A tryptophan on a β-strand of the target, a bacterial mRNA interferase, was the landmark of this site, which also took in neighbouring strands, loops and a little helix. The binder was a 126-residue nanobody. Nothing here was measured at the bench; both the structures and the effects on binding were computed.

Target sequence: MVDYQWGVFWANLDPARGSEQAGVRPVLVVSVEEVNKVLPVLTVLSLTSLKEGRKIYPVEVFLPASETGLPRDSIAMAYQIRSIAKSRLGEKCGAIVSASLREQIRSAVKLYLDL

Starting nanobody: QVQLVETGGGLVQPGGSLRLSCTASGFTVGDYYMRWVRQAPGKGLEWLSGIRAKDGKPTYADSVKGRFTISRDNAKNTLYLQMNSLQPDDTAVYFCAAQEDIDYSDGYVRFPKSYWGQGTQVTVSS

Computed backbone of the complex, before any changes:
Amino acid sequence: MVDYQWGVFWANLDPARGSEQAGVRPVLVVSVEEVNKVLPVLTVLSLTSLKEGRKIYPVEVFLPASETGLPRDSIAMAYQIRSIAKSRLGEKCGAIVSASLREQIRSAVKLYLDL
Amino acid sequence: QVQLVETGGGLVQPGGSLRLSCTASGFTVGDYYMRWVRQAPGKGLEWLSGIRAKDGKPTYADSVKGRFTISRDNAKNTLYLQMNSLQPDDTAVYFCAAQEDIDYSDGYVRFPKSYWGQGTQVTVSS
Repeated sequence: MVDYQWGVFWANLDPARGSEQAGVRPVLVVSVEEVNKVLPVLTVLSLTSLKEGRKIYPVEVFLPASETGLPRDSIAMAYQIRSIAKSRLGEKCGAIVSASLREQIRSAVKLYLDL
Repeated sequence: QVQLVETGGGLVQPGGSLRLSCTASGFTVGDYYMRWVRQAPGKGLEWLSGIRAKDGKPTYADSVKGRFTISRDNAKNTLYLQMNSLQPDDTAVYFCAAQEDIDYSDGYVRFPKSYWGQGTQVTVSS
């Protein structure tokens, strides 16, 4: 059985409109696994790679490559939360294992969504 | 054709050392995110270490930090894993993997290419 929640997968986010994150990039699955098992969609946060000098805002979370297995230091963006079809997913490329990182992700999503 | 071939596995006593090699053909190891991943009997894949394409920076899982060292030799197009202080729970098939280095800050046009070797067995036993 494939566990989706807290996994990071390559995903093709095209087509997209406007300022939506587009193209192939890593996405972090945040939807609960009980629902992931039965629905054909997942809720994800898009990741971007960290560039030198990039500020990280409260609605974002820094994801060190050393803690996640990701190919680069990355940023999860709570404001790029979206539902996508499971068929958009490619290969798994990382995971959020740390309880501290998971809590940071929850906090960023709660802040963005006024929860 | 792209190929990754792992060598250097074998039987070793607890406390011992092994050096695994992964020789690549069809691409340059320095241009790819190179990784070591293992699979113990009856378990899933466990990422151990990676070496980044852009700056060559090594990263390690906490479970192997201080005992394992990843390195590469661009002239031989070879990735290495030096494994020290081996214990029975390090017994696994060890895989070399390569992932195309892409910039995903603006998104990429396709899935990055990914290649895997066939694996080499490491057994730590008295």

Residues are numbered sequentially along each chain, not by an antibody scheme. In the starting model, the target's tryptophan, Trp10, was covered by Gln99, Ile102, Tyr104, Phe111 and Pro112 of the nanobody's CDR3. From the same loop, Asp101 and Asp103 formed salt bridges with target Arg72 and Lys51, respectively. This nanobody served as the first working design, the best so far, on which a step was built and against which it was judged.

The first step examined Gln99Glu/Gly107Tyr. Predicted binding was essentially unaffected, and the pair was not kept. Glu99 added a hydrogen bond to target Trp10 but brought its charge close to target Glu91. Tyr107 packed against target Asp14, Ala22 and Gly23 and hydrogen-bonded to Asp14, where glycine had only skimmed the surface. Meanwhile, binder Ser105 lost its backbone hydrogen bond to target Thr48, so gains and losses may have cancelled.

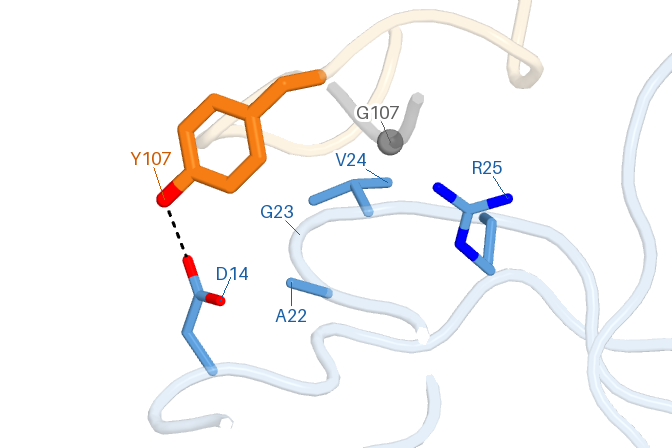
Gly107Tyr, with the old residue in gray, the new in orange, and target Asp14, Ala22, Gly23, Val24 and Arg25 in blue. Here and below, any dashes link polar atoms that lie close in one sampled model; only those that persist from model to model count as bonds in the text.

When introduced into the nanobody, Asp106Gly/Ser114Asp severely impaired predicted binding. Asp106 had only grazed target Ala22 and Arg25, while Ser114 had hydrogen-bonded to target Glu91. The variant could not be placed reliably on the target. An acid facing Glu91 could have been repelled, or glycine could have loosened the loop.

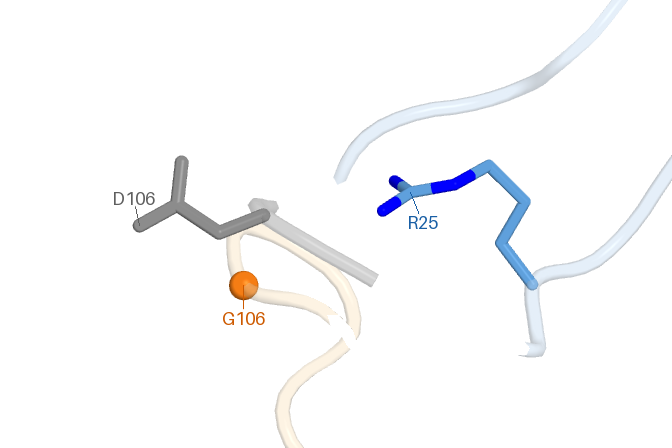
Asp106Gly, shown with target Arg25.

What Tyr33Ile/Ser114Asp did was lower the expected affinity sharply. Tyr33, in CDR1, had rested on target Leu70 and Pro71 and hydrogen-bonded to the backbone of Gly69, a bond no isoleucine side chain can make. Again there was no trustworthy pose. Its recurrence cast suspicion on Ser114Asp, though that substitution had not been isolated.

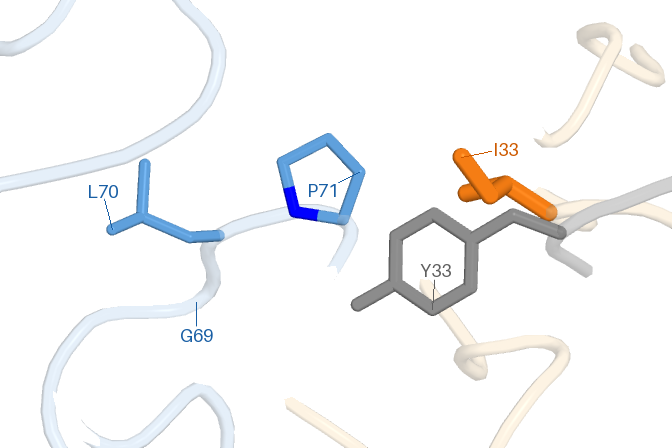
Tyr33Ile, shown with target Gly69, Leu70 and Pro71.

Next came Ser105Asp/Asp106Glu. Modelled binding was diminished. Ser105 had lain against target Lys51, its backbone bonded to Thr48, whereas Asp106 had made little contact. An aspartate near a lysine looks attractive, but the new complex was too uncertain to show why the pair did not help.

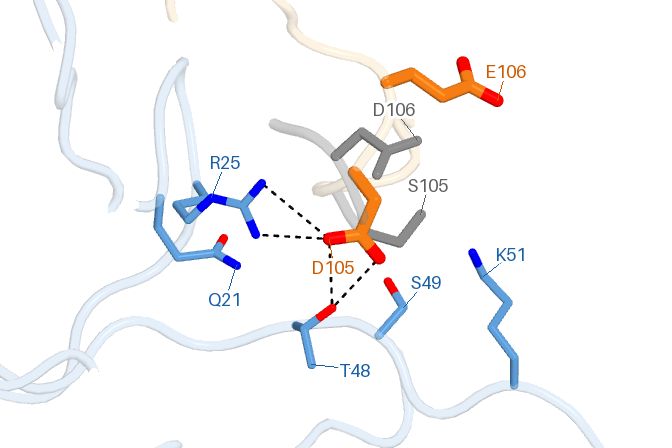
Ser105Asp/Asp106Glu with target Gln21, Arg25, Thr48, Ser49 and Lys51.

Put into the same starting design, Pro112Val/Ser114Lys greatly weakened computed binding. It replaced both the proline on target Trp10 and the serine bonded to target Glu91, and left no dependable pose. Proline restrains the backbone, so its loss may have relaxed CDR3, but either substitution could have been responsible.

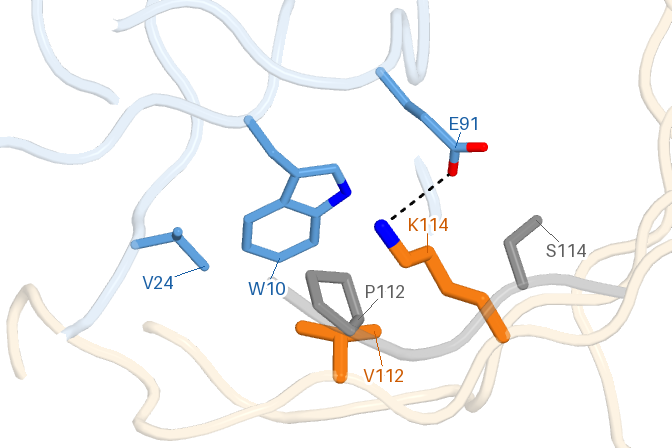
Pro112Val/Ser114Lys with target Trp10, Val24 and Glu91.

The effect of Gln99Trp/Tyr108Asn was to lower predicted affinity. Trp99 gave up the glutamine's contact with target Trp10 for Pro71, Glu91 and Cys93, hydrogen-bonding to Glu91. Position 108 lost its main-chain hydrogen bond with target Val24, and binder Ser105 lost its bond to target Thr48. A new salt bridge from binder Arg35 to target Glu91 apparently did not compensate.

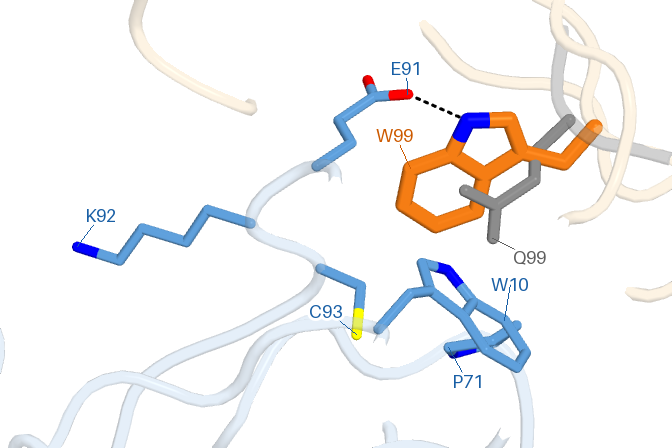
Gln99Trp with target Trp10, Pro71, Glu91, Lys92 and Cys93.

Phe111Pro was then examined alone. Binding was predicted to weaken, so the starting nanobody remained the working design. The phenyl ring had spanned target Trp10, Ala11, Asn12, Val24 and Gly90; proline reached only Val24. The backbone bonds from binder Ser105 and Tyr108 to the target also disappeared, suggesting that proline disturbed the loop as well as covering less surface.

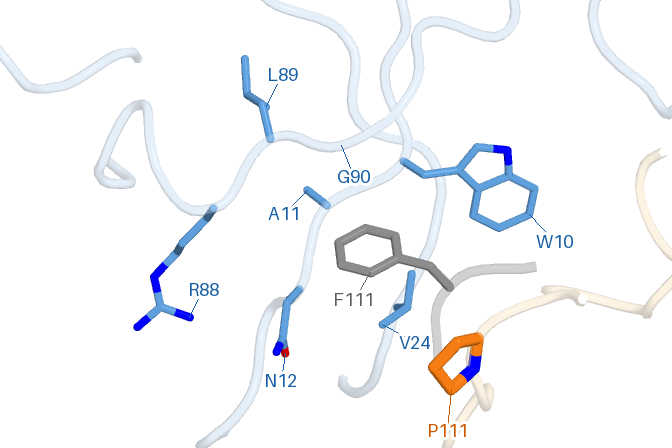
Phe111Pro with target residues including Trp10, Ala11, Asn12, Val24 and Gly90.

Introduced together, Tyr104Trp/Asp106Arg improved predicted binding and gave a new working design. Tyr104 had sat among target Trp10, Arg25, Pro26, Thr48, Ser49 and Arg72. Tryptophan preserved those contacts, along with the hydrogen bonds to target Arg25 and Ser74, and extended to Leu70 and Pro71. Arg106 merely brushed target Arg25. A larger ring filling the pocket while still offering a hydrogen-bond donor seemed the likelier explanation, although the substitutions were not separated.

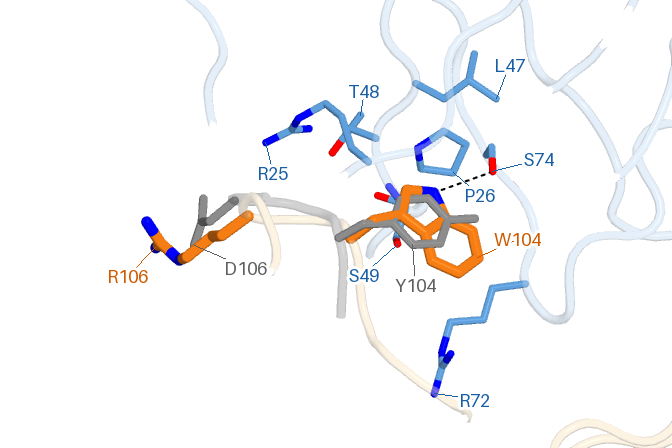
Tyr104Trp/Asp106Arg with target Arg25, Pro26, Leu47, Thr48, Ser49, Arg72 and Ser74.

What Pro58Lys/Gln99Leu did to this design was raise its computed affinity, and both substitutions were carried forward. Position 58, in CDR2, had no persistent target contact before or after. Leu99 stayed against target Trp10 without the hydrogen bond glutamine had been making, and binder Arg52 gained a bond to the backbone of target Pro71. Leucine may have suited its nonpolar neighbour, or removing proline may have let CDR2 settle; the contacts did not decide it.

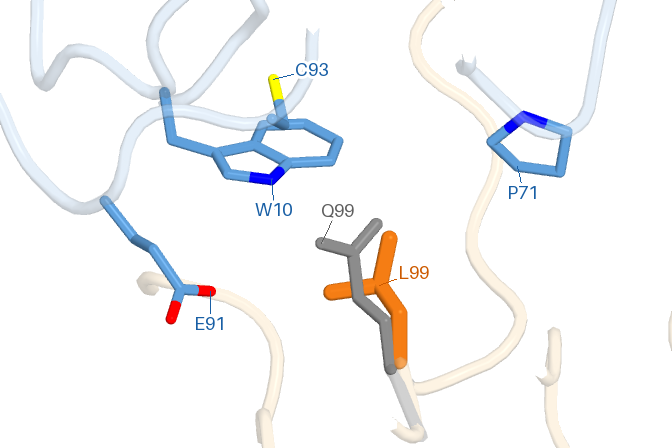
Gln99Leu with target Trp10, Pro71, Glu91 and Cys93.

The next step examined Tyr108Asn by itself. Predicted binding was enhanced, and the substitution joined the working design. Asn108 kept the main-chain pairing with target Val24, packed against that residue, and hydrogen-bonded to its backbone through the side chain, a job well suited to a short amide. Binder Leu99 eased away from target Trp10. The earlier setback with Asn108 therefore probably reflected its partner, Trp99, or the different background.

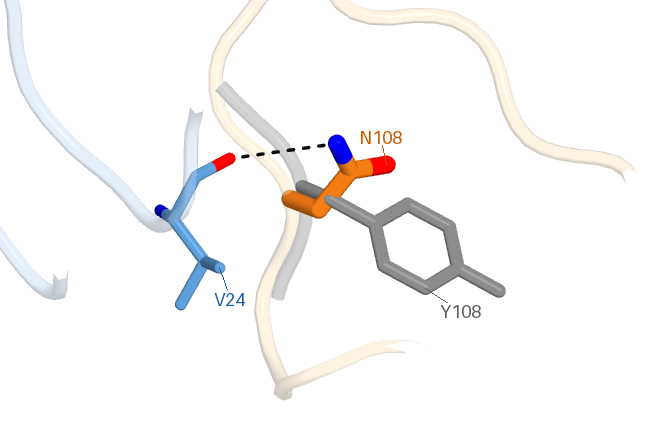
Tyr108Asn, shown with target Val24.

When introduced singly, Ser114Lys badly impaired modelled binding. Lysine still touched target Glu91, but the serine's hydrogen bond was gone and no salt bridge replaced it. Together with the poorly faring Asp114 variants, this suggested that the position needed a small, well-placed hydroxyl more than a charge of either sign.

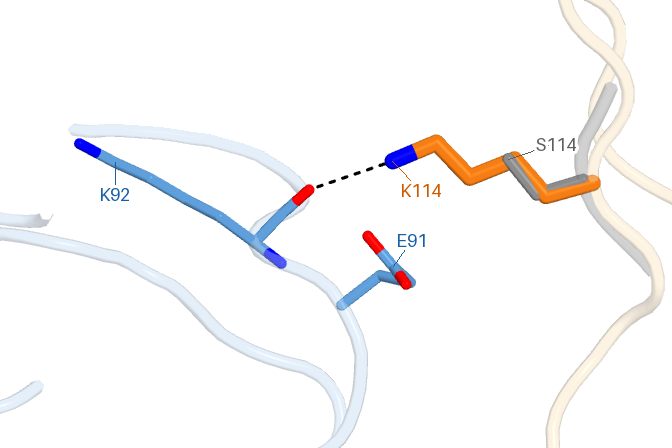
Ser114Lys with target Glu91 and Lys92.

As for Tyr33Phe/Asp101Glu, it left expected affinity about the same and was not adopted. Phe33 lost the hydrogen bond to target Gly69 but remained on Leu70 and Pro71. Glu101 retained the salt bridge to target Arg72 and also touched Pro71. In the binder's framework, Trp47 exchanged target Ser66 and Gly69 for Lys92 and Cys93. The tyrosine hydroxyl appeared dispensable, at least in this pairing.

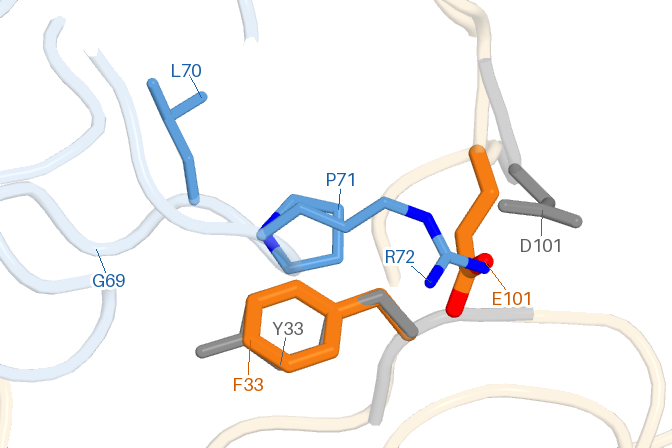
Tyr33Phe/Asp101Glu with target Gly69, Leu70, Pro71 and Arg72.

Leu99Tyr/Phe111Ile was examined next. Computed binding was greatly diminished. Tyr99 found a hydrogen bond to target Glu91, where leucine had been making only glancing contacts. Ile111 held on to target Trp10 and Val24 but lost Ala11, Asn12 and Gly90, and binder Trp104 lost a main-chain bond with target Ser49. The missing phenyl ring was a plausible cause, though this step could not exclude the tyrosine.

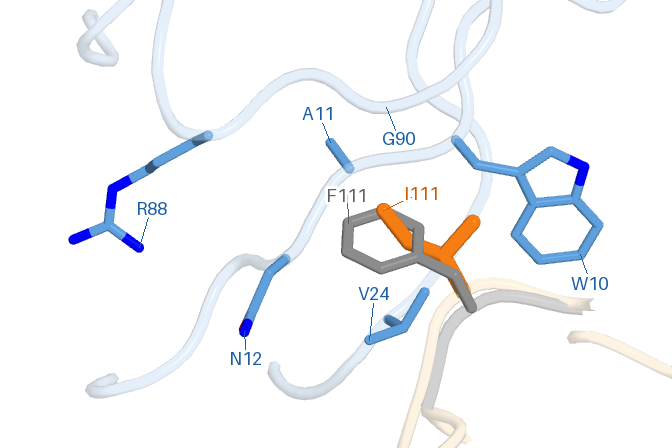
Phe111Ile with target Trp10, Ala11, Asn12, Val24, Arg88 and Gly90.

Placed in CDR2, Arg52Glu strongly impaired predicted binding. Arg52 had sat near target Arg72, so reversing its charge might have been expected to help. Yet glutamate formed no salt bridge there, and although it still touched target Pro71, it could not donate arginine's hydrogen bond to that backbone. The bond may have mattered more than the repulsion.

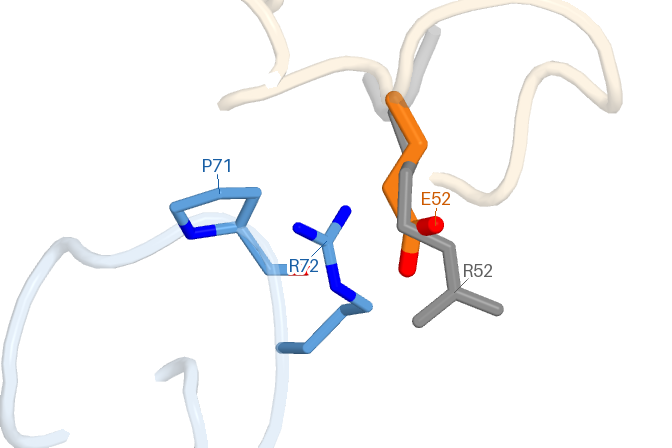
Arg52Glu with target Pro71 and Arg72.

Ser105Arg, for its part, kept modelled affinity roughly unchanged, and serine stayed. The backbone bonds to target Thr48 and Ser49 survived, as they did not involve the side chain. Arginine added packing on target Ser49 but put a positive charge beside Lys51, effects that perhaps offset each other.

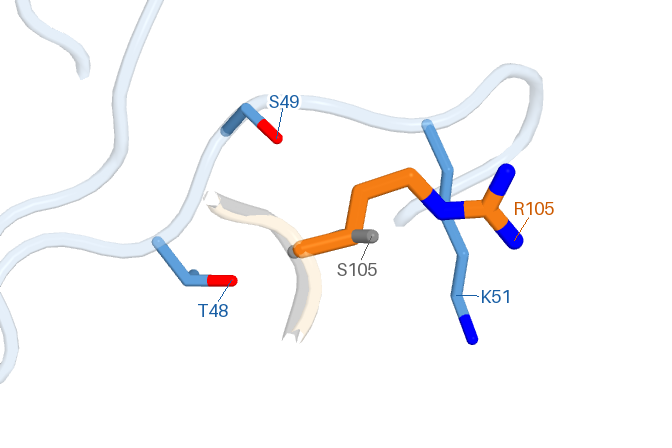
Ser105Arg with target Thr48, Ser49 and Lys51.

Phe111Ile was then examined on its own. Predicted binding fell steeply, and phenylalanine was retained. In place of the ring's broad contact with the target around Trp10, isoleucine scarcely reached Val24. This substitution could thus do great damage without Tyr99. As with proline, a nonpolar side chain was not enough, probably because the patch called for the reach and flat face of an aromatic ring.

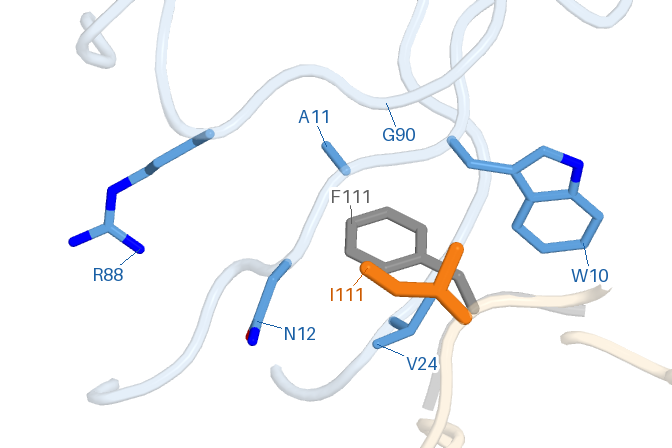
Phe111Ile, shown with target Trp10, Ala11, Asn12, Val24, Arg88 and Gly90.

The best design overall carried Pro58Lys/Gln99Leu/Tyr104Trp/Asp106Arg/Tyr108Asn. It was predicted to bind far better than the starting nanobody, and its interface was modelled with confidence.

Final nanobody: QVQLVETGGGLVQPGGSLRLSCTASGFTVGDYYMRWVRQAPGKGLEWLSGIRAKDGKKTYADSVKGRFTISRDNAKNTLYLQMNSLQPDDTAVYFCAALEDIDWSRGNVRFPKSYWGQGTQVTVSS

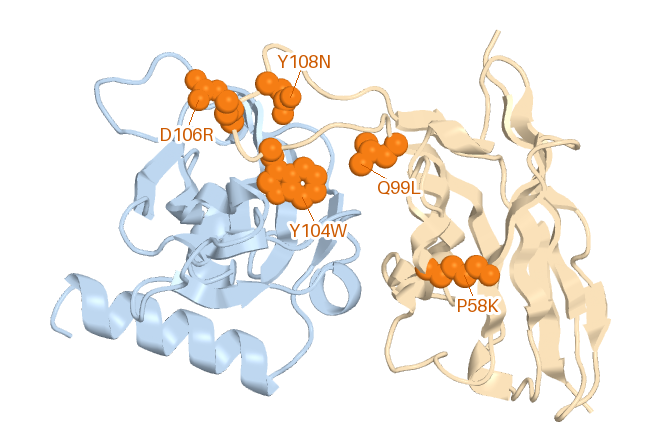
The whole final complex, with the target in pale blue, the nanobody in pale orange and the side chains that differ from the start as orange spheres.

The predictions favoured a binder whose CDR3 set aromatic rings against target Trp10: tryptophan at binder position 104, in the pocket bounded by target Pro26, Thr48, Pro71 and Arg72, and phenylalanine at 111, across target Trp10, Asn12 and Val24. Between them, they favoured backbone hydrogen bonds from binder positions 104 and 105 to target Thr48 and Ser49, and an asparagine at 108 bonded to the main chain of target Val24.

Around that core, the preferred binder residues were serine at 114 for target Glu91, arginine at 52 for the backbone of target Pro71, and, less certainly, leucine at 99 and proline at 112. An aromatic ring at 33 and acids at 101 and 103, facing target Arg72 and Lys51, were present in every improved design. The predictions argued most clearly against smaller aliphatic residues at 111, and against trading the hydrogen bonds at 52 or 114 for a charge that merely looked complementary to the target.